# Side-chain requirements of a nanobody against *Vibrio* glucosamine-6-phosphate deaminase

A helical surface rich in charged residues poses a difficult chemical problem, because a binder must pay for displacing water from every polar group it covers. The site examined here, on glucosamine-6-phosphate deaminase from *Vibrio*, mixed acidic, basic and neutral polar side chains with exposed leucine. All structures and outcomes below were computed by a predictive model, not measured, and real binding may differ.

Target sequence: MTDTTNLSNEQLSLLGKALLSVQRLENSLYQSIRALCKQNSSSDTQAIENLTSEQFLKGTITELKPVIQQLYDVFGETLALSSAELNEFLYKRNLVSLSFWQVTTTSVKGNEKLANPTQFLQELIDQCDLWLTKVDHK

Starting nanobody (VHH) sequence: EVQLVESGGGLVQPGGSLTLSCAASGFTISTNLLAWYRQAPGKKRELVAGITSRGKTDYMDSVKGRFTISRDNAKNSVYLQMNSLRAEDTAVYYCAAHDQDSNRETYWGQGTLVTVSS

Co-folded model of the target and the binder:
């Protein structure tokens, strides 16, 4: 018999809120990078400037490492989030957006499991609100 | 009318301490993300510290361990305790209240000057 881990209605509601918080921050990051590109239009910014919102920072952490490096090579400290903060966001975004069923269901194969999904979601929502404030007011 | 009023700024020597206060009127802060920003001459305004309605805090790296943000919803106020002050902390400090649920309004105070000089 499979070990089923059903998310509660409260957890599903928090998941919905977390997904929206992630999307708001993604959009604000995209808009802030676009604005920086317009201020500093050059050959170094062209690949970044050509990204659409659907392409921006999408992919696995391994795929995104060079993209993050390029952002910090071009813009450095003018970016609102540090490299560490952006990496943390993208890791947690991927857990919520791509892997949440896998990391919360004990019968699903995988090495990483969330010990407390409710706390994870609450903390992600709070952290996104704080990060959004930094991005919107940089 | 909606207001945020900062107080507590002043001149202080390096290594000293100040407590900034910000009192809100015309609205209740209980559902807001509250923040302190600062702006030094010729520099862009930067977020110093923030505190969510649930009490989660965050700080810019250069002030972490030296500054503490707190809120008192009963007094409709937010505070910034600044310890171990340095010359680079010299700036006009602004409090702000960000509406978390409507995503449209930010209320700003008038600013209070902090000067750290020997």
């Amino acid at each position: 018999m499979t070990d089923t881990t059903n998310l509660s209605n409260e957890q599903l509601s928090l998941l919905g809120k977390a997904l929206l918080s992630v999307q708001r921050l993604e959009n604000s990051l995209y808009q802030s990078i676009r604005a920086l590109c317009k201020q500093n239009s050059s050959s170094d910014t062209q690949a970044i400037e050509n990204l659409t919102s659907e392409q921006f920072l999408k992919g696995t952490i391994t795929e995104l490492k060079p993209v993050i490096q390029q952002l910090y090579d071009v813009f450095g400290e003018t970016l609102a989030l540090s490299s560490a903060e952006l990496n943390e966001f993208l890791y947690k975004r991927n857990l919520v957006s791509l892997s949440f069923w896998q990391v919360t269901t004990t019968s699903v194969k995988g090495n990483e499991k969330l010990a407390n999904p409710t706390q994870f979601l609450q903390e992600l929502i709070d952290q996104c609100d704080l990060w959004l404030t930094k991005v919107d007011h940089k | 009318e909606v207001q945020l009023v900062e107080s507590g700024g002043g001149l202080v020597q390096p290594g000293g301490s100040l407590t900034l206060s910000c009192a809100a009127s015309g609205f209740t802060i209980s559902t807001n993300l509250l923040a302190w920003y600062r702006q030094a001459p010729g520099k862009k305004r930067e977020l110093v510290a923030g505190i969510t309605s649930r009490g989660k805090t965050d700080y810019m790296d250069s002030v972490k361990g030296r500054f503490t943000i707190s809120r008192d919803n009963a007094k409709n106020s937010v505070y910034l305790q600044m310890n171990s002050l340095r010359a680079e902390d010299t700036a006009v400090y602004y409090c702000a209240a960000h509406d978390q649920d409507s995503n449209r309004e930010t209320y700003w105070g008038q600013g209070t000057l902090v000067t750290v000089s020997s």

Residues were numbered sequentially along each chain, not by an antibody convention. Each candidate was made from the best design so far, called the template, and compared with it.

## I51M

The CDR2 mutation I51M left predicted binding essentially unchanged and was not retained. Isoleucine and methionine both only grazed target Leu130, suggesting that this side chain contributed little to the interface. A new contact between binder Trp108 and target His137 brought no evident benefit.

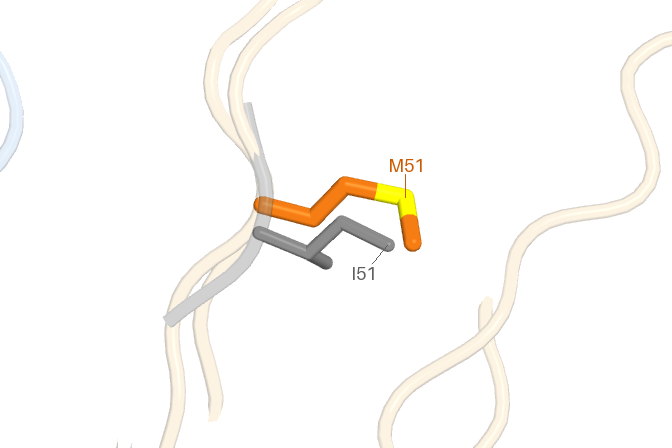
Close-up of I51M, with the old side chain in gray and the new in orange; target residues, blue in other close-ups, are too distant to be drawn. Each close-up shows one of several predicted models, with close polar atoms joined by dashes; some don't hold up in repeat predictions, and the text doesn't count them.

## H98I

In CDR3, H98I gave a predicted gain, and this candidate became the template. Histidine had rested against target Thr133 and His137 and hydrogen-bonded to the latter, whereas isoleucine merely brushed Thr133. Further along the loop, however, the backbone of binder Ser102 gained a hydrogen bond to target Arg24, and binder Arg104 formed a salt bridge with target Asp129 and a hydrogen bond to its backbone. The benefit may therefore have come from how the whole loop settled.

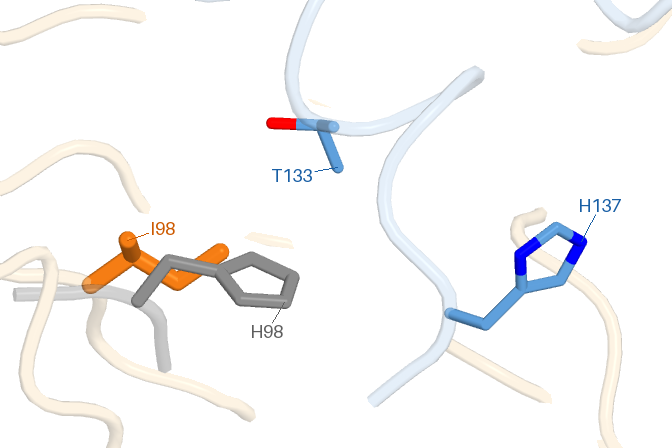
H98I beside target Thr133 and His137.

## D58Q

The calculation was indifferent to D58Q in CDR2, so the template stood. Aspartate had touched target Leu130 and formed a salt bridge with target Lys134, while lying near the like-charged target Glu85. Glutamine kept only the Leu130 contact. Removing the charge plausibly cancelled an attraction and a repulsion together.

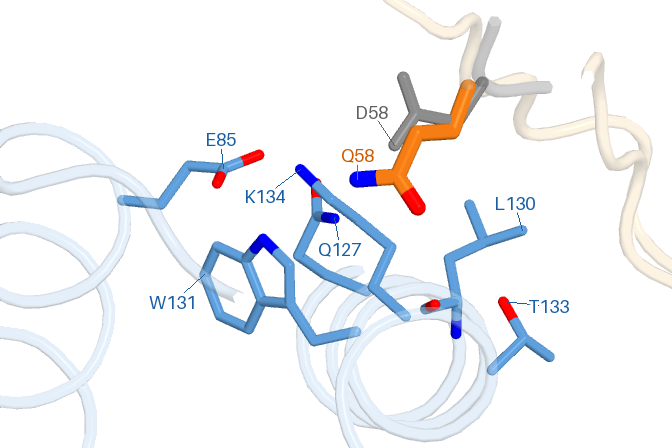
D58Q among target residues including Glu85, Leu130 and Lys134.

## R104G

The CDR3 candidate R104G performed on a par with the template in silico and was set aside. Arginine had formed salt bridges with target Asp129 and Asp136, hydrogen-bonded to Thr133, and lain against Leu132 and the like-charged Arg24. Glycine made no stable contact, and binder Ser102 lost its bond to target Arg24. New contacts from binder Leu33 and Tyr37 to target Thr133, together with relief of charge repulsion, may have compensated.

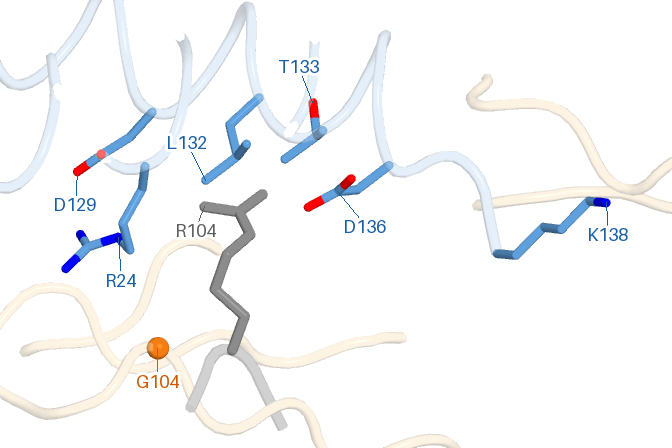
R104G with target residues including Arg24, Asp129, Thr133 and Asp136.

## R54Y

A large predicted loss followed R54Y in CDR2, and the mutation was rejected. Arginine had lain along target Gln122 and Asp126, hydrogen-bonding to Gln122. With tyrosine, the model could not place the binder reliably. A rigid, neutral ring was presumably a poor substitute for a flexible cation beside an acidic residue.

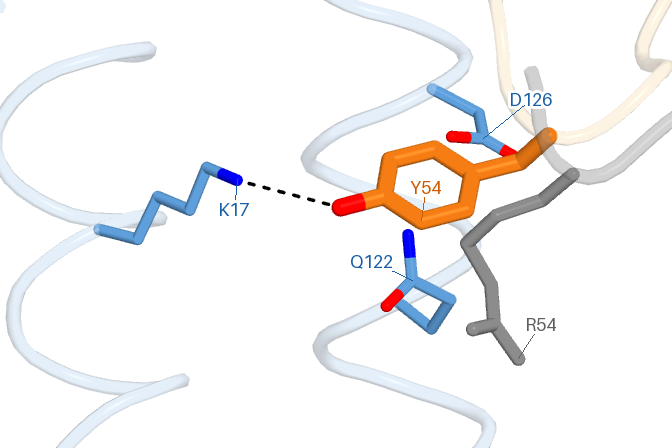
R54Y with target Lys17, Gln122 and Asp126.

## R54Q

R54Q was strongly disfavored by the calculation, and arginine again remained. Glutamine still touched target Asp126 but lost both the packing and the hydrogen bond with target Gln122. Since a smaller, flexible residue also fared badly, aromatic bulk alone could not explain the sensitivity of this position; arginine's reach and charge probably mattered.

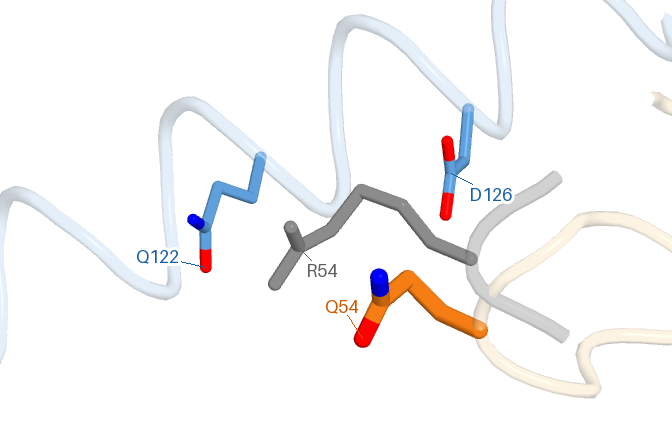
R54Q beside target Gln122 and Asp126.

## D58E

Lengthening the CDR2 acid with D58E made no appreciable predicted difference, and aspartate was kept. Glutamate preserved the contact with target Leu130 and the salt bridge with target Lys134, against which it also packed, but remained near target Glu85. Elsewhere, binder Lys56 gained a hydrogen bond to target Gln127, while binder Arg104 lost its bonds to target Thr133 and Asp136. These changes apparently balanced.

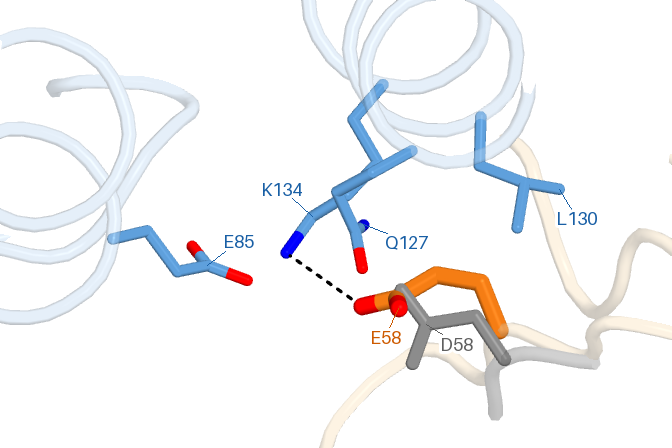
D58E with target Glu85, Gln127, Leu130 and Lys134.

## S102D

The candidate carrying S102D in CDR3 was expected to bind about as well as the template and was not adopted. Serine had hydrogen-bonded to target Arg24 through its backbone. Aspartate, despite its complementary charge, made only glancing contact with that arginine and no salt bridge. New contacts from binder Tyr37 and Trp108 to target His137 may have offset the lost bond.

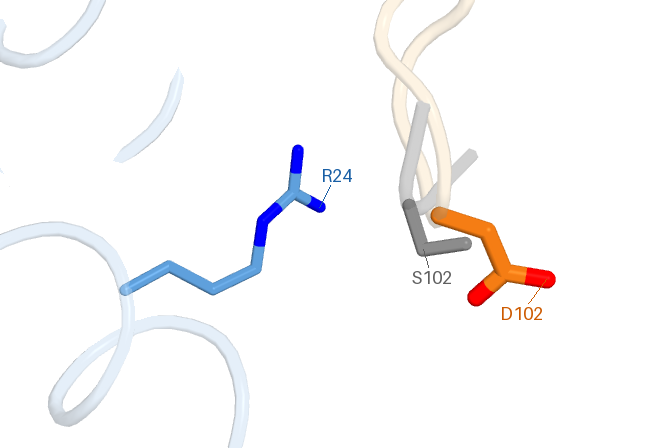
S102D near target Arg24.

## K56M

With K56M in CDR2, the nanobody was expected to be a stronger binder, and it became the template. Lysine had packed against target Asp126, Gln127 and Leu130 without forming a salt bridge. Methionine kept those contacts and extended them to target Glu123. An uncharged chain of similar length probably covered the leucine and neighboring methylene groups without the cost of partly desolvating an unpaired amine.

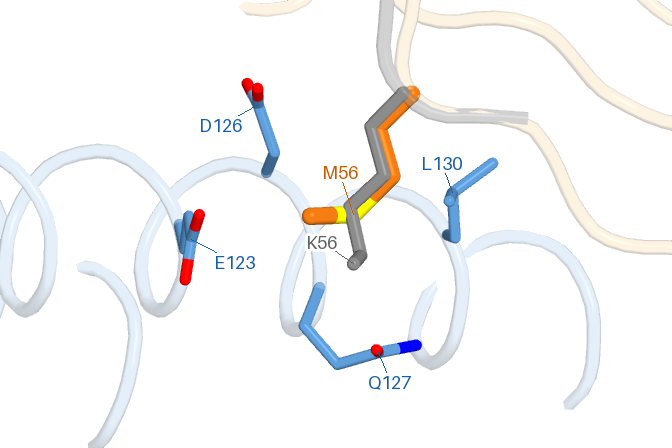
K56M with target Glu123, Asp126, Gln127 and Leu130.

## S102Q

Neither a gain nor a loss was predicted for S102Q, which was not carried forward. Glutamine preserved serine's backbone hydrogen bond to target Arg24, and the backbone of binder Asp101 also bonded to that arginine. Contact through the main chain would explain why this CDR3 position tolerated different side chains.

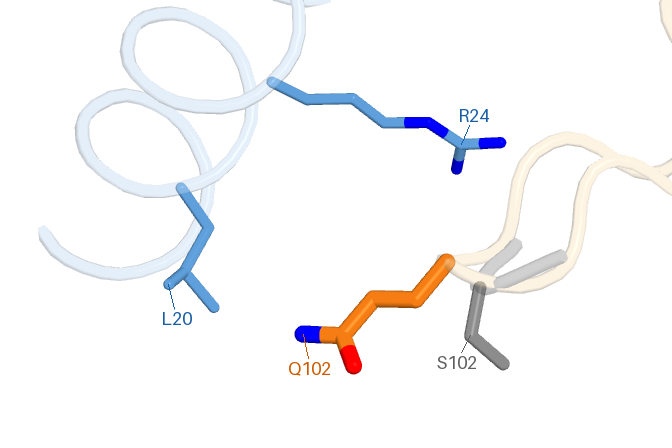
S102Q near target Leu20 and Arg24.

## Q100T and S102G

The candidate combining Q100T and S102G in CDR3 outperformed the template in silico and replaced it. Binder Gln100 had hydrogen-bonded to target Asp129, whereas the shorter, branched threonine packed against it. Glycine maintained serine's backbone bond to target Arg24. Threonine may have fitted more compactly, or glycine may have eased the turn of the loop, but neither mutation was tested alone and the credit could not be divided.

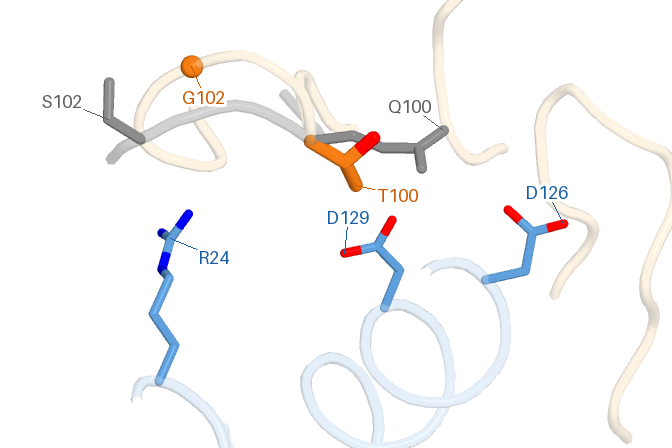
Q100T and S102G with target Arg24, Asp126 and Asp129.

## M56R and T100V

Together, M56R in CDR2 and T100V in CDR3 were neutral in the calculation, and neither was retained. Arginine kept methionine's contacts with target Asp126, Gln127 and Leu130 but lost Glu123 and formed no salt bridge. Valine, similar in shape to threonine, still rested on target Asp129, and binder Arg45 gained contact with target His137. The pairing could have concealed opposing effects.

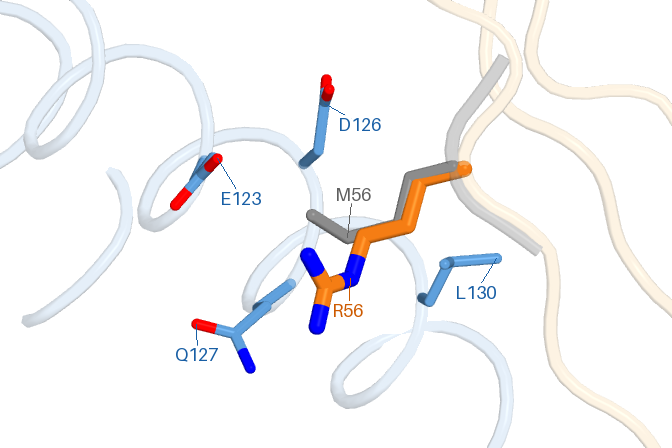
M56R with target Glu123, Asp126, Gln127 and Leu130.

## G50R

G50R, in CDR2, was expected to yield a much weaker binder and was discarded. Glycine had made only marginal contact with target Leu130, and the arginine variant had no dependable modelled binding orientation. The likeliest inference was that the close approach of the target helix left no room for a long, charged side chain.

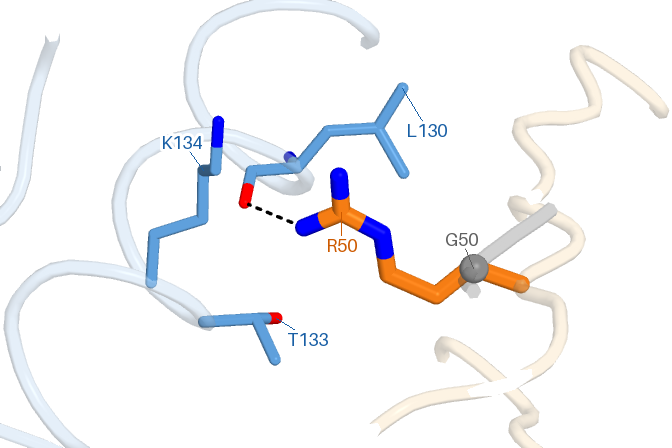
G50R with target Leu130, Thr133 and Lys134.

## L33R

The CDR1 candidate L33R underperformed severely in silico, leaving the template unchanged. Leucine had sat against target Asp129 and Leu130; with arginine, the arrangement of the complex became uncertain. Although Asp129 offered a potential charge partner, the position seemed to require compact, nonpolar packing.

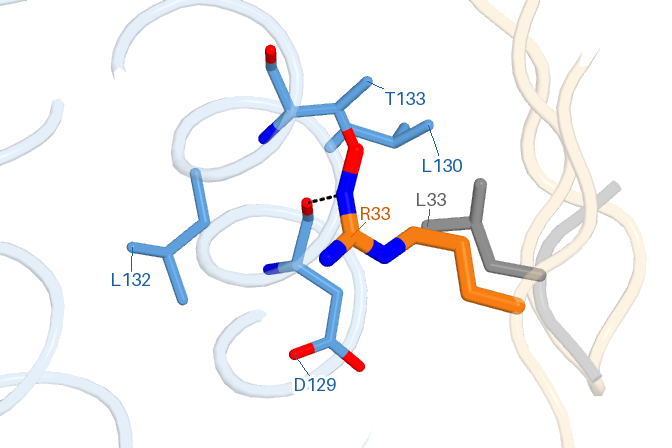
L33R with target Asp129, Leu130, Leu132 and Thr133.

## R54L

R54L produced a predicted loss and was not kept. In this template, the CDR2 arginine packed against target Gln122 and Asp126 and formed a salt bridge with Asp126. Leucine preserved the packing but not the bridge. Binder Gly102 also lost its bond to target Arg24, although the backbone of binder Leu47 gained one to target His137. The preserved packing may explain why the loss was milder than with tyrosine or glutamine, though those were tested on an earlier template.

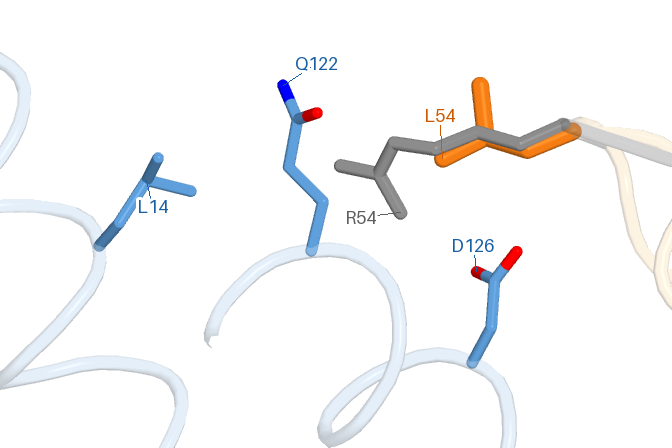
R54L with target Leu14, Gln122 and Asp126.

## The design carrying K56M, H98I, Q100T and S102G

The best design overall combined K56M, H98I, Q100T and S102G. It was expected to be a much stronger binder than the starting nanobody, and its interface was modelled with confidence.

Final sequence: EVQLVESGGGLVQPGGSLTLSCAASGFTISTNLLAWYRQAPGKKRELVAGITSRGMTDYMDSVKGRFTISRDNAKNSVYLQMNSLRAEDTAVYYCAAIDTDGNRETYWGQGTLVTVSS

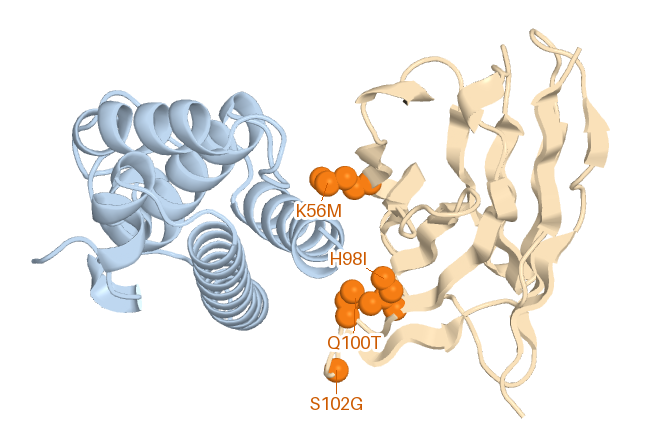
The whole final complex, with the target in pale blue, the binder in pale orange, and side chains that differ from the start as orange spheres.

The predictions favored largely uncharged packing around target Leu130, supplied by binder Leu33, Thr52 and Met56, with room left at Gly50. Beside this patch they favored a long cation, binder Arg54, against target Gln122 and Asp126. Binder framework residues Tyr37 and Leu47 covered target Thr133, Lys134 and His137, although they, like Thr52, were never varied.

In the binder's CDR3, the calculation preferred isoleucine to histidine at position 98, and favored Thr100 and Gly102 as a pair, facing target Asp129 and Arg24 respectively. Salt bridges alone did not identify essential residues, since binder Asp58 and Arg104 both formed them yet could be replaced without predicted cost. The changes to avoid, on these predictions, were introducing arginine at binder positions 33 or 50 and exchanging Arg54 for a neutral side chain, whether aromatic, polar or aliphatic.